# Antibody Fv variants against a bacterial DUF433 domain-containing protein

The target was a bacterial DUF433 domain-containing protein.

Target sequence: MPPKRIVSRPDVMFGKPCFEGTRIPVDLVVEAIAAGEPVEQVLRAYPRLTAADVRVALLYAAEAVRLEVSHPLAGL

Starting Fv, numbered sequentially along each chain: VH: EVQLVESGGGLVQPGGSLRLSCAASGFTFSRSLLHWVRQAPGKGLEWVASIFPKKSLTYYADSVKGRFTISADTSKNTAYLQMNSLRAEDTAVYYCARSSYSDSSLRFFSFDYWGQGTLVTVSS VL: DIQMTQSPSSLSASVGDRVTITCRASQSVEGVYAWYQQKPGKAPKLLIYSASNLASGVPSRFSGSRSGTDFTLTISSLQPEDFATYYCQQFDLDEEPWTFGQGTKVEIK

Predicted starting complex, target first:
């Protein structure tokens, strides 16, 4: 079961990066984890996702941070 | 300070048309979504339409699709709702609301600022 | 189609009581939830966004939680100014973008 690719399309979710084949935004998942939700709870809320998809979302966010050093996080 | 001021409400007969305006100030209009939400007298809230002006993307509730058109003029920081083929069940207070695109997804899906509403009455 | 059902539809409570309102989708759906307070004659006000995050300026006696597709608003110690109608809101990731619950009217005894 390979993790889903992350794609951005203008007509899907207002152009937000989403898991391919879904309308689930990647940043929604990352921010749920950051808010303290256990991965198991996130997967119950979004049954089309797997634990591998959550890991890919976190890696995507990590890459984005690595490329955008000068942007502060909201609320921190 | 963020302000949203609705205008253009009034009394109209069934089958008629009306155009609502939402004048926005105190935030970057192009980086926000603008929404219309209505509330029939004594009833709950119903989402009507949304626009993301920067990308010219629009969304409509099924109950208004084909009859209502949401638009925006970024030079005037104003969103519009053109309402055609009005029916008695369209009678409501119409609120303008916003959500921020450039904030987090935690905030994108919620309406953090609202206007005070404008009343539309569709009555024969 | 998907409907949001709030429980209870109305309640009466005393100042200091703990009040809990629950919101549930009519089907199991992937959604993002928020809560609003509306006082008579006023526009709604955002209380909780993304299920559990307190909006700016909202008193800490308000809290939200998520268990799968069930969402709860709690007022830990009801105050006189909390007399209002409360609405949950869901963004459906697959169908209608935004749906509101029917509302819960909270009356102070």
């Amino acid at each position: 079961m390979p993790p889903k690719r992350i794609v951005s399309r203008p007509d899907v979710m207002f152009g937000k990066p989403c898991f391919e084949g879904t309308r689930i935004p990647v940043d929604l998942v990352v921010e749920a984890i950051a808010a303290g939700e256990p991965v198991e709870q996130v997967l119950r809320a979004y049954p089309r996702l797997t634990a591998a998809d959550v890991r890919v979302a976190l890696l995507y966010a990590a890459e984005a941070v690595r490329l955008e050093v000068s942007h502060p996080l909201a609320g921190l | 300070e963020v302000q949203l001021v609705e205008s253009g409400g009034g009394l109209v007969q069934p089958g008629g048309s009306l155009r609502l305006s939402c004048a926005a100030s105190g935030f970057t209009f192009s980086r926000s979504l603008l929404h219309w939400v209505r509330q029939a007298p004594g009833k709950g809230l119903e989402w009507v339409a949304s626009i993301f002006p920067k990308k010219s993307l629009t969304y409509y509730a099924d109950s208004v699709k084909g009859r209502f058109t949401i638009s925006a003029d970024t030079s005037k920081n104003t969103a519009y709702l053109q309402m055609n083929s009005l029916r008695a069940e369209d009678t409501a207070v119409y609120y303008c609301a916003r959500s921020s695109y450039s904030d987090s997804s935690l905030r994108f899906f919620s309406f953090d600022y609202w206007g005070q509403g404008t009343l539309v009455t569709v009555s024969s | 189609d998907i409907q949001m059902t709030q429980s209870p539809s109305s309640l009466s409570a005393s100042v200091g009581d703990r009040v809990t309102i629950t919101c549930r989708a009519s089907q199991s759906v992937e959604g993002v939830y928020a809560w609003y307070q509306q006082k008579p004659g006023k526009a709604p006000k955002l209380l909780i966004y993304s299920a559990s995050n307190l909006a700016s300026g909202v008193p800490s006696r308000f809290s939200g939680s998520r268990s799968g597709t069930d969402f709860t608003l709690t007022i830990s110690s009801l105050q006189p100014e909390d007399f209002a109608t409360y609405y949950c809101q869901q963004f459906d990731l697959d169908e209608e973008p935004w749906t509101f619950g029917q509302g819960t009217k909270v009356e102070i005894k």

All structures and outcomes were computed rather than measured, so every statement about binding is a prediction from the score of a modeled interface.

## Heavy-chain Leu33Asn + Leu106Arg + Phe109Asp + light-chain Leu93Tyr

Heavy-chain Leu33 originally touched target Phe14, Leu106 touched target Glu31, and Phe109 covered target Met13, Pro25 and Leu28. Light-chain Leu93 lay against target Met13, Ile24 and Tyr46.

By the score, the variant was inferior to the starting design, which remained the reference. It could not be placed reliably, possibly because polar side chains suited this largely nonpolar surface poorly.

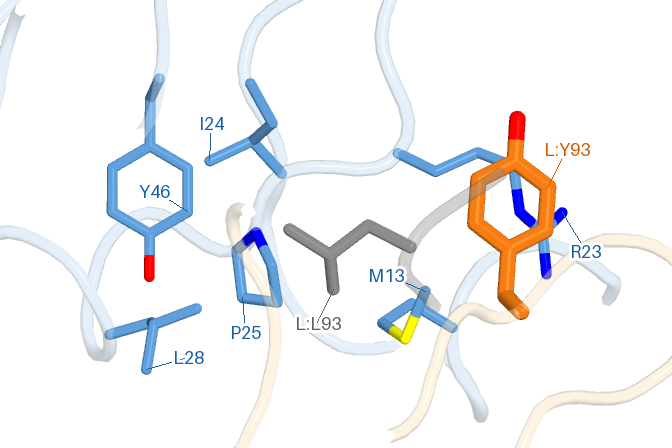
Light-chain Leu93Tyr is overlaid on the reference pose, old side chain gray and new orange, with target residues including Met13, Ile24 and Tyr46 in blue. Here and below, any dashes link polar atoms that lie close in one sampled model; some don't hold up in repeat predictions, and the text doesn't count them.

## Heavy-chain Tyr101Arg + Ser104Val

In CDR-H3, Tyr101 contacted target Phe14 and Lys16 and hydrogen-bonded to the Phe14 backbone, while Ser104 grazed target Glu31.

The score rated the pair inferior. No dependable pose emerged, though arginine may have been repelled by target Lys16.

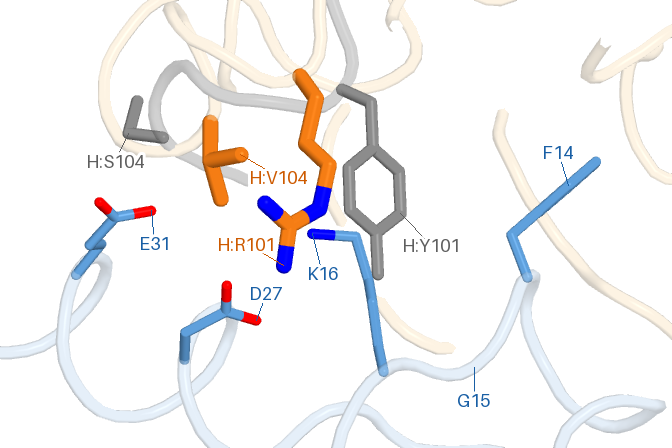
Heavy-chain Tyr101Arg + Ser104Val is overlaid on the reference pose near target Phe14, Lys16 and Glu31.

## Light-chain Gly31Leu

Gly31 in CDR-L1 only brushed target Tyr46.

Leucine scored about level with the reference and was not kept. It found no lasting partner, and contacts of light-chain Val32 with target Leu28 and light-chain Leu93 with target Ile24 disappeared.

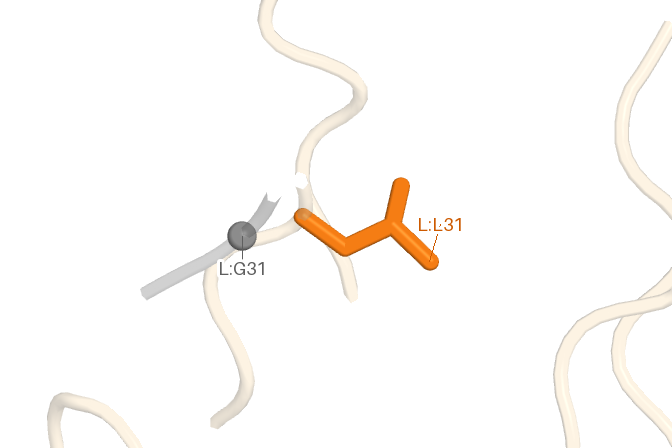
Light-chain Gly31Leu is shown with no target residue near enough to draw.

## Heavy-chain Tyr101Glu

This mutation put an acid in place of the CDR-H3 ring that lay against target Phe14 and Lys16.

The variant was superior by the score and became the reference. Glu101 made no persistent contact, but heavy-chain Phe109 traded target Leu28 for Phe14, and light-chain Leu93 and Glu96 reached target Pro25 and Arg23, respectively. The loops may have settled better, and a preference for negative charge near target Lys16 would also fit the arginine result.

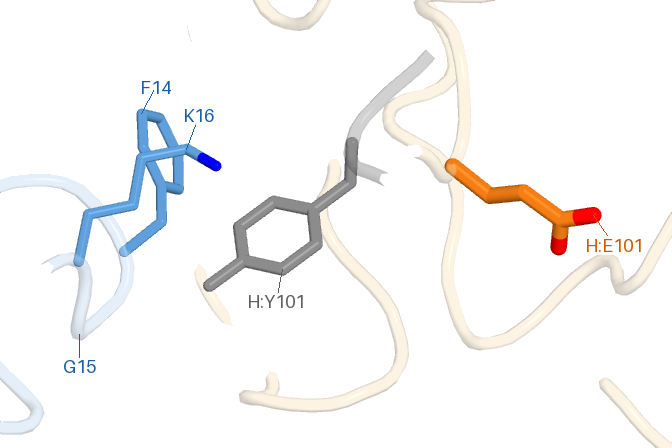
Heavy-chain Tyr101Glu is shown beside target Phe14, Gly15 and Lys16.

## Heavy-chain Ser105Asp + Phe108Leu

Within CDR-H3, Ser105 hydrogen-bonded to target Asp27 and touched Pro25 and Leu28, while Phe108 rested on target Phe14 and Lys16.

This variant scored as inferior, and its pose was uncertain. An acid beside target Asp27 could have been repelled, and leucine offered target Phe14 less surface, but the effects were not separated.

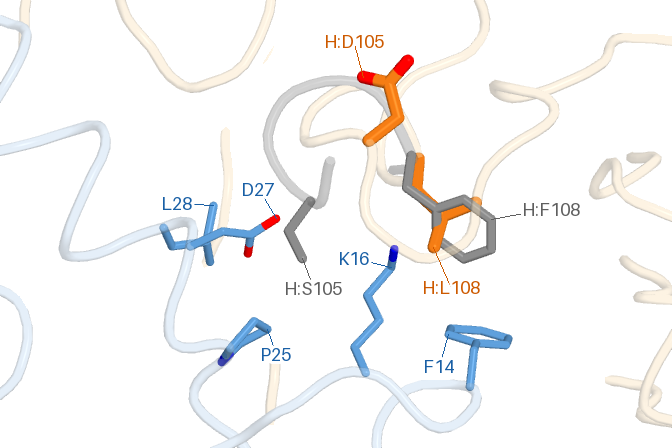
Heavy-chain Ser105Asp + Phe108Leu is overlaid on the reference pose near target Phe14, Lys16 and Asp27.

## Light-chain Glu30Val

Glu30 in CDR-L1 formed a salt bridge with target Arg48 and lay along target Ile24, Tyr46 and Pro47.

Valine was inferior by the score. The model gave no trustworthy placement, but losing the charge pair was a likely cause.

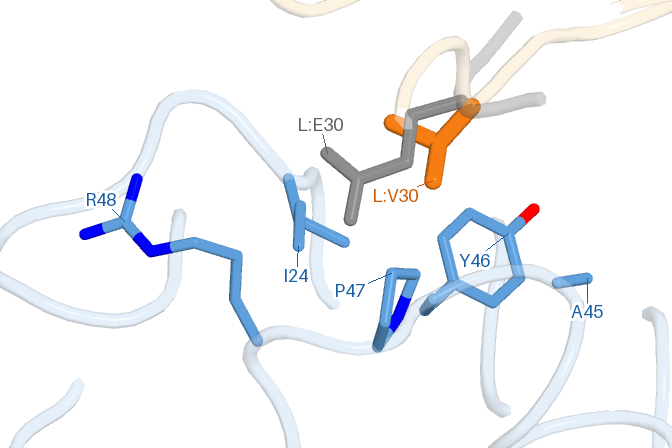
Light-chain Glu30Val is shown with target Ile24, Tyr46, Pro47 and Arg48.

## Light-chain Gly31Ala + Asn53Tyr

Gly31 sat at the edge of target Tyr46, and Asn53 in CDR-L2 had no consistent partner.

The score placed this pair superior, and both mutations entered the reference. Tyr53 leaned on target Ala35 and hydrogen-bonded to Glu37, whereas Ala31 still only grazed target Tyr46. Heavy-chain Ser105 also gained a hydrogen bond to target Lys16, and light-chain Phe91 reached target Phe14. Tyrosine's longer reach offered a plausible explanation, although neither mutation was tested alone.

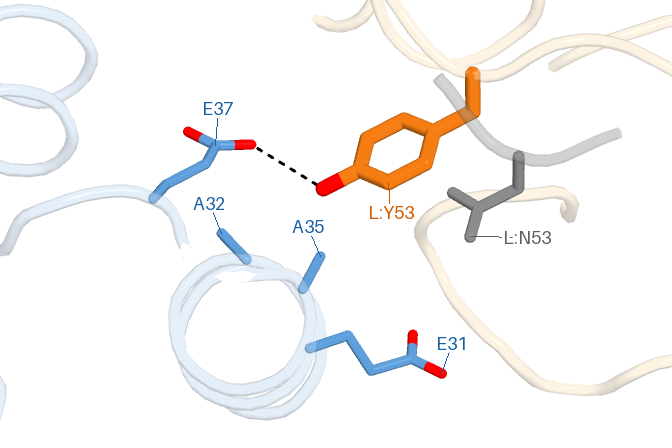
Light-chain Asn53Tyr is shown near target Ala35 and Glu37.

## Light-chain Phe91Thr

Phe91 in CDR-L3 nestled against target Met13 and Phe14.

With threonine, the design was inferior by the score. The new residue held neither contact, probably because it was too short to reach this hydrophobic pair.

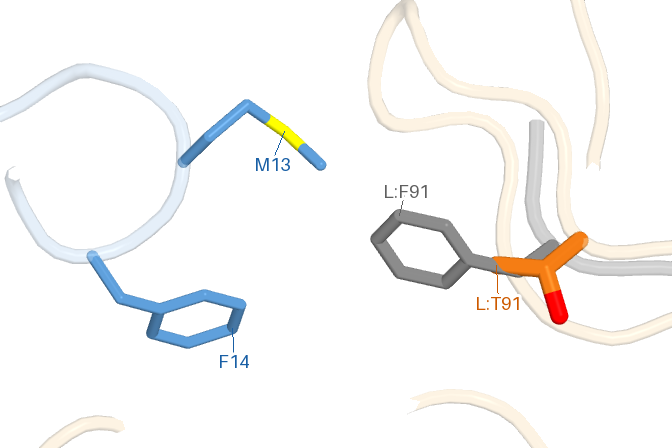
Light-chain Phe91Thr is shown facing target Met13 and Phe14.

## Heavy-chain Leu33Phe + Leu106Phe + light-chain Tyr53Trp + Phe91Glu

Heavy-chain Leu33 (CDR-H1) touched target Phe14, and Leu106 (CDR-H3) touched target Glu31. Light-chain Tyr53 met target Ala35 and Glu37, and Phe91 met target Met13 and Phe14.

The combination was far inferior by the score and had no reliable pose. Possible causes included burial of light-chain Glu91, crowding by larger rings and loss of the tyrosine hydroxyl.

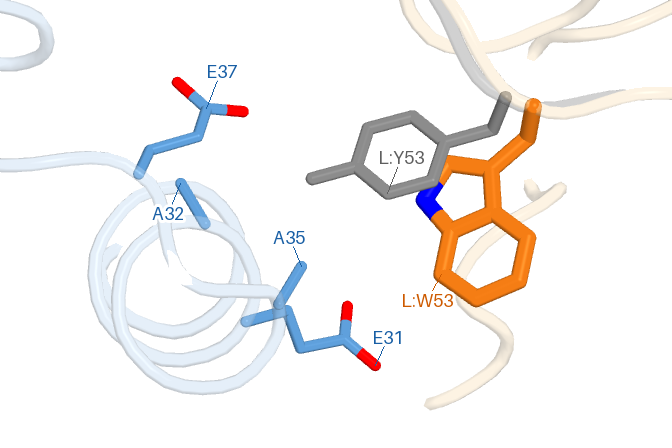
Light-chain Tyr53Trp is overlaid on the reference pose near target Ala35 and Glu37.

## Heavy-chain Leu57Met + Phe109Met + light-chain Leu93Gly + Asp94Tyr

Heavy-chain Leu57 (CDR-H2) touched target Phe14, and Phe109 (CDR-H3) covered target Met13, Phe14 and Lys16. In CDR-L3, Leu93 contacted target Met13, Ile24, Pro25 and Tyr46, while Asp94 paired with target Arg48.

By the score, this set was far inferior. Met57 kept its contact, but Met109 lost target Phe14. Gly93 made only a backbone hydrogen bond to target Met13, and Tyr94 gave up the salt bridge to skim target Asp11 and Arg23. The lost packing and charge pairing probably outweighed contacts gained elsewhere.

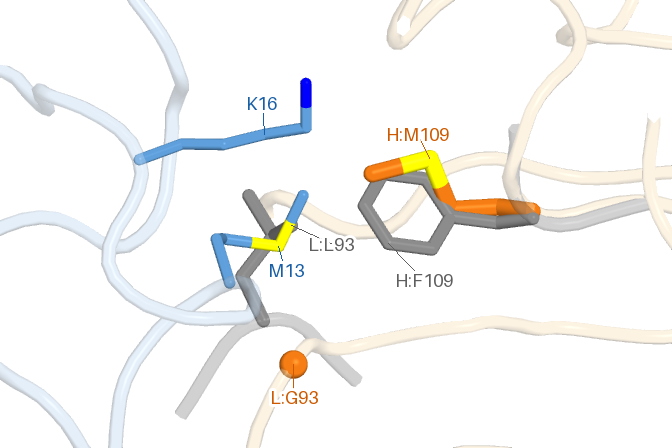
Light-chain Leu93Gly + heavy-chain Phe109Met is shown near target Met13 and Lys16, with the old binder overlaid on the new pose.

## Heavy-chain Ser104Arg + light-chain Asp94Glu

In this reference, heavy-chain Ser104 hydrogen-bonded to target Glu31, and light-chain Asp94 bridged to target Arg48.

The pair scored as far inferior. Glu94 preserved the salt bridge, but Arg104 found no stable partner, and neighboring heavy-chain Ser105 lost interactions with target Lys16, Asp27 and Leu28. Arginine may have displaced CDR-H3, though a cost from the longer light-chain acid could not be excluded.

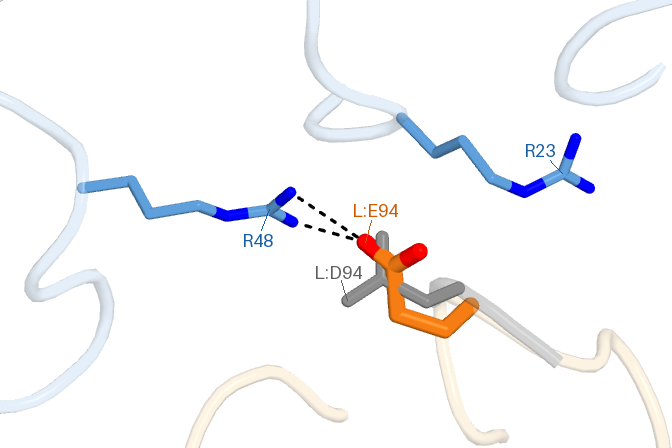
Light-chain Asp94Glu is shown with target Arg23 and Arg48.

## Heavy-chain Ser105Ala

Ser105 in CDR-H3 hydrogen-bonded to target Lys16 and Asp27 and touched target Pro25 and Leu28.

Alanine proved superior by the score and was carried forward. It lay against target Asp27 and Glu31, with its backbone hydrogen-bonded to Glu31. Heavy-chain Leu106 reached target Ala32, and light-chain Glu96 bonded to the target Met13 backbone. A small, uncharged residue apparently let the loop shift along the target helix, consistent with the earlier result for the Asp105 pair.

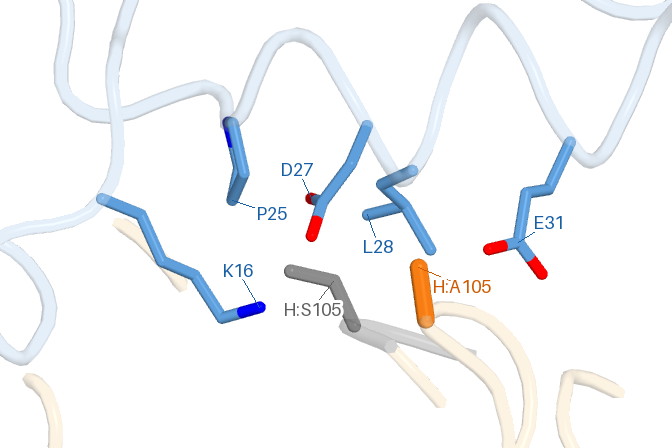
Heavy-chain Ser105Ala is shown among target Lys16, Asp27, Leu28 and Glu31.

## Light-chain Glu30Leu

Glu30 engaged both the charge and the backbone of target Arg48, besides touching target Ile24, Tyr46 and Pro47.

The score marked leucine far inferior. Of those partners, it retained only Tyr46. Together with the valine result, this suggested that nonpolar bulk could not replace the carboxylate.

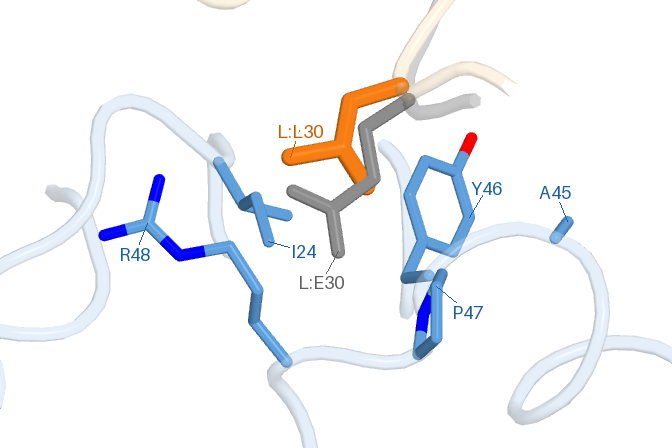
Light-chain Glu30Leu is shown beside target Tyr46, Pro47 and Arg48.

## Heavy-chain Phe52Leu + Pro53Ile + Thr58Ile + light-chain Pro97Val

Phe52 in CDR-H2 touched target Phe14. Pro53 and Thr58 in the same loop, and Pro97 in CDR-L3, made no sustained target contact.

The variant was superior by the score, and all four mutations joined the reference. Leu52 still met target Phe14, while the others remained without partners. Heavy-chain Tyr59 gained a hydrogen bond to the target Phe14 backbone, and light-chain Val32 regained target Leu28. The benefit may have come through loop shape and could not be assigned to one mutation.

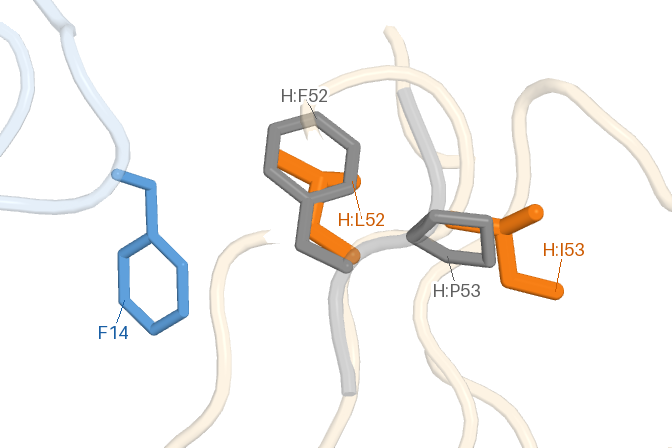
Heavy-chain Phe52Leu + Pro53Ile is shown near target Phe14.

## Heavy-chain Leu52Tyr + Ser104Asn + Phe108Leu + light-chain Phe91Tyr

Heavy-chain Leu52 and Phe108 and light-chain Phe91 all bordered target Phe14, while heavy-chain Ser104 brushed target Glu31.

Together the mutations were far inferior by the score. Tyr52 kept its contact, but Leu108 lost target Lys16, Tyr91 lost target Phe14, and Asn104 only skimmed target Lys16 and Asp27. The hydrogen bonds from heavy-chain Tyr59 and Ala105 also disappeared, suggesting that the changes disturbed the surrounding loops.

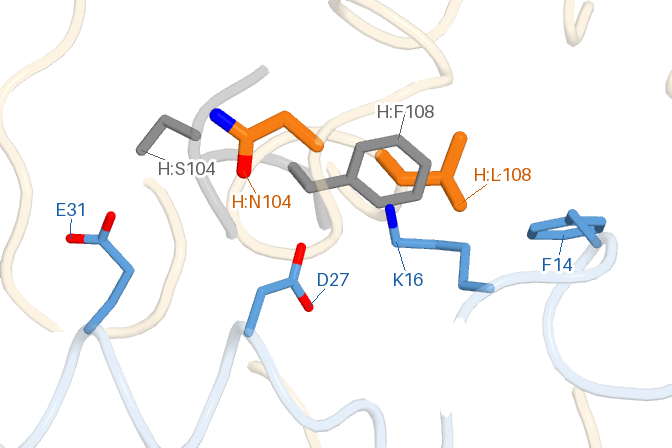
Heavy-chain Phe108Leu + Ser104Asn is shown with target Phe14, Lys16, Asp27 and Glu31.

## Heavy-chain Ser104Asp

Ser104 in CDR-H3 made only glancing contact with target Glu31.

Aspartate was comparable by the score and was not adopted. It brought a like charge close to Glu31, and the contacts did not explain why this was tolerated.

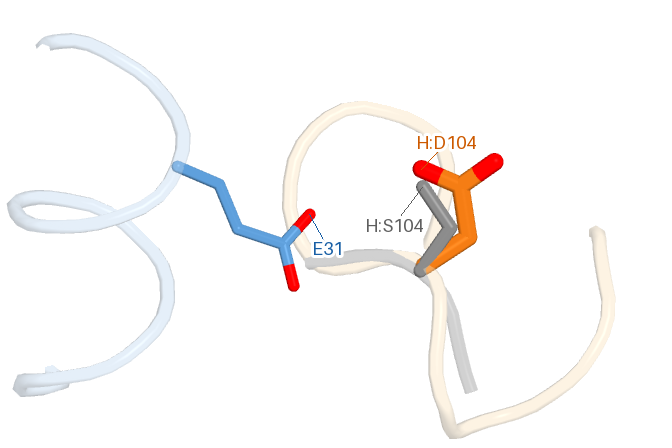
Heavy-chain Ser104Asp is shown beside target Glu31.

## Heavy-chain Leu106Trp

Leu106 in CDR-H3 rested on the target helix at Glu31 and Ala32.

Tryptophan came out far inferior by the score. It kept both contacts and added target Leu28 and Ala35, so the contacts alone did not explain the result. The large ring may have strained the fit.

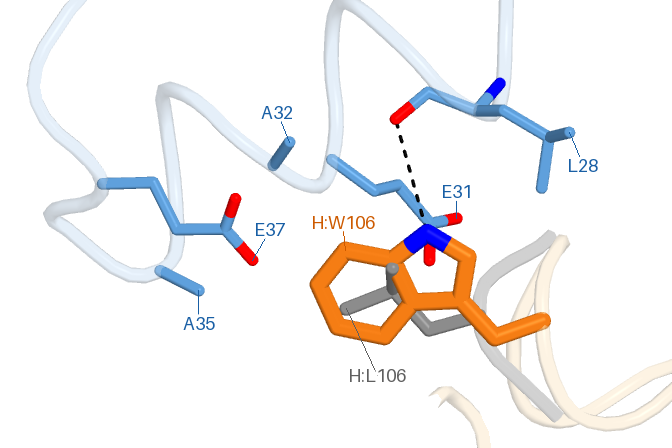
Heavy-chain Leu106Trp is shown against target Leu28, Glu31, Ala32 and Ala35.

## The combined mutations and the target's preferences

The best design carried heavy-chain Phe52Leu + Pro53Ile + Thr58Ile + Tyr101Glu + Ser105Ala and light-chain Gly31Ala + Asn53Tyr + Pro97Val. It was far superior to the start by the score, and its interface was modeled with confidence.

Final sequence: VH: EVQLVESGGGLVQPGGSLRLSCAASGFTFSRSLLHWVRQAPGKGLEWVASILIKKSLIYYADSVKGRFTISADTSKNTAYLQMNSLRAEDTAVYYCARSSESDSALRFFSFDYWGQGTLVTVSS VL: DIQMTQSPSSLSASVGDRVTITCRASQSVEAVYAWYQQKPGKAPKLLIYSASYLASGVPSRFSGSRSGTDFTLTISSLQPEDFATYYCQQFDLDEEVWTFGQGTKVEIK

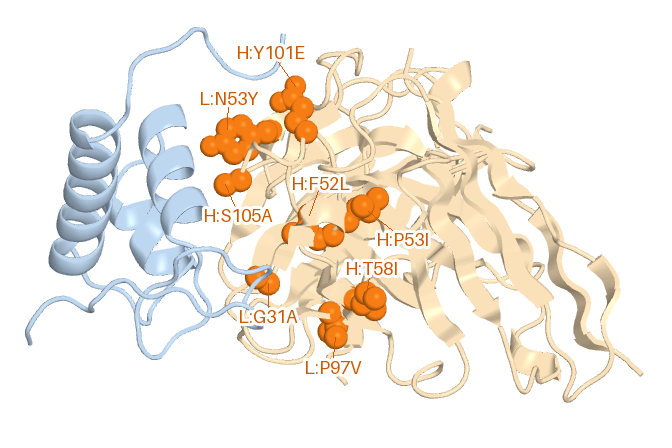
The final complex is shown with the target pale blue, the binder pale orange and the mutated side chains as orange spheres.

The predictions favored a hydrophobic enclosure around target Met13 and Phe14, built from heavy-chain Leu33, Leu52, Leu57, Tyr59, Phe108 and Phe109 and light-chain Phe91, Leu93 and Trp98. Heavy-chain Lys55 and Tyr59 added hydrogen bonds to the target Phe14 backbone. Beside this core, light-chain Glu30 and Asp94 paired with target Arg48, and light-chain Glu96 with target Arg23. Of these acids, only Glu30 was supported by single mutations.

Along the target stretch from Asp27 to Glu37, the favored arrangement was a small heavy-chain Ala105, a medium-sized heavy-chain Leu106 and a hydrogen-bonding light-chain Tyr53. Glutamate was preferred to tyrosine at heavy-chain 101, even without a direct contact.

The predictions argued against nonpolar residues at light-chain 30, a short polar residue at light-chain 91 and tryptophan at heavy-chain 106. Less certainly, because the mutations came in groups, they also disfavored charges in the hydrophobic core and arginine at heavy-chain 101 or 104.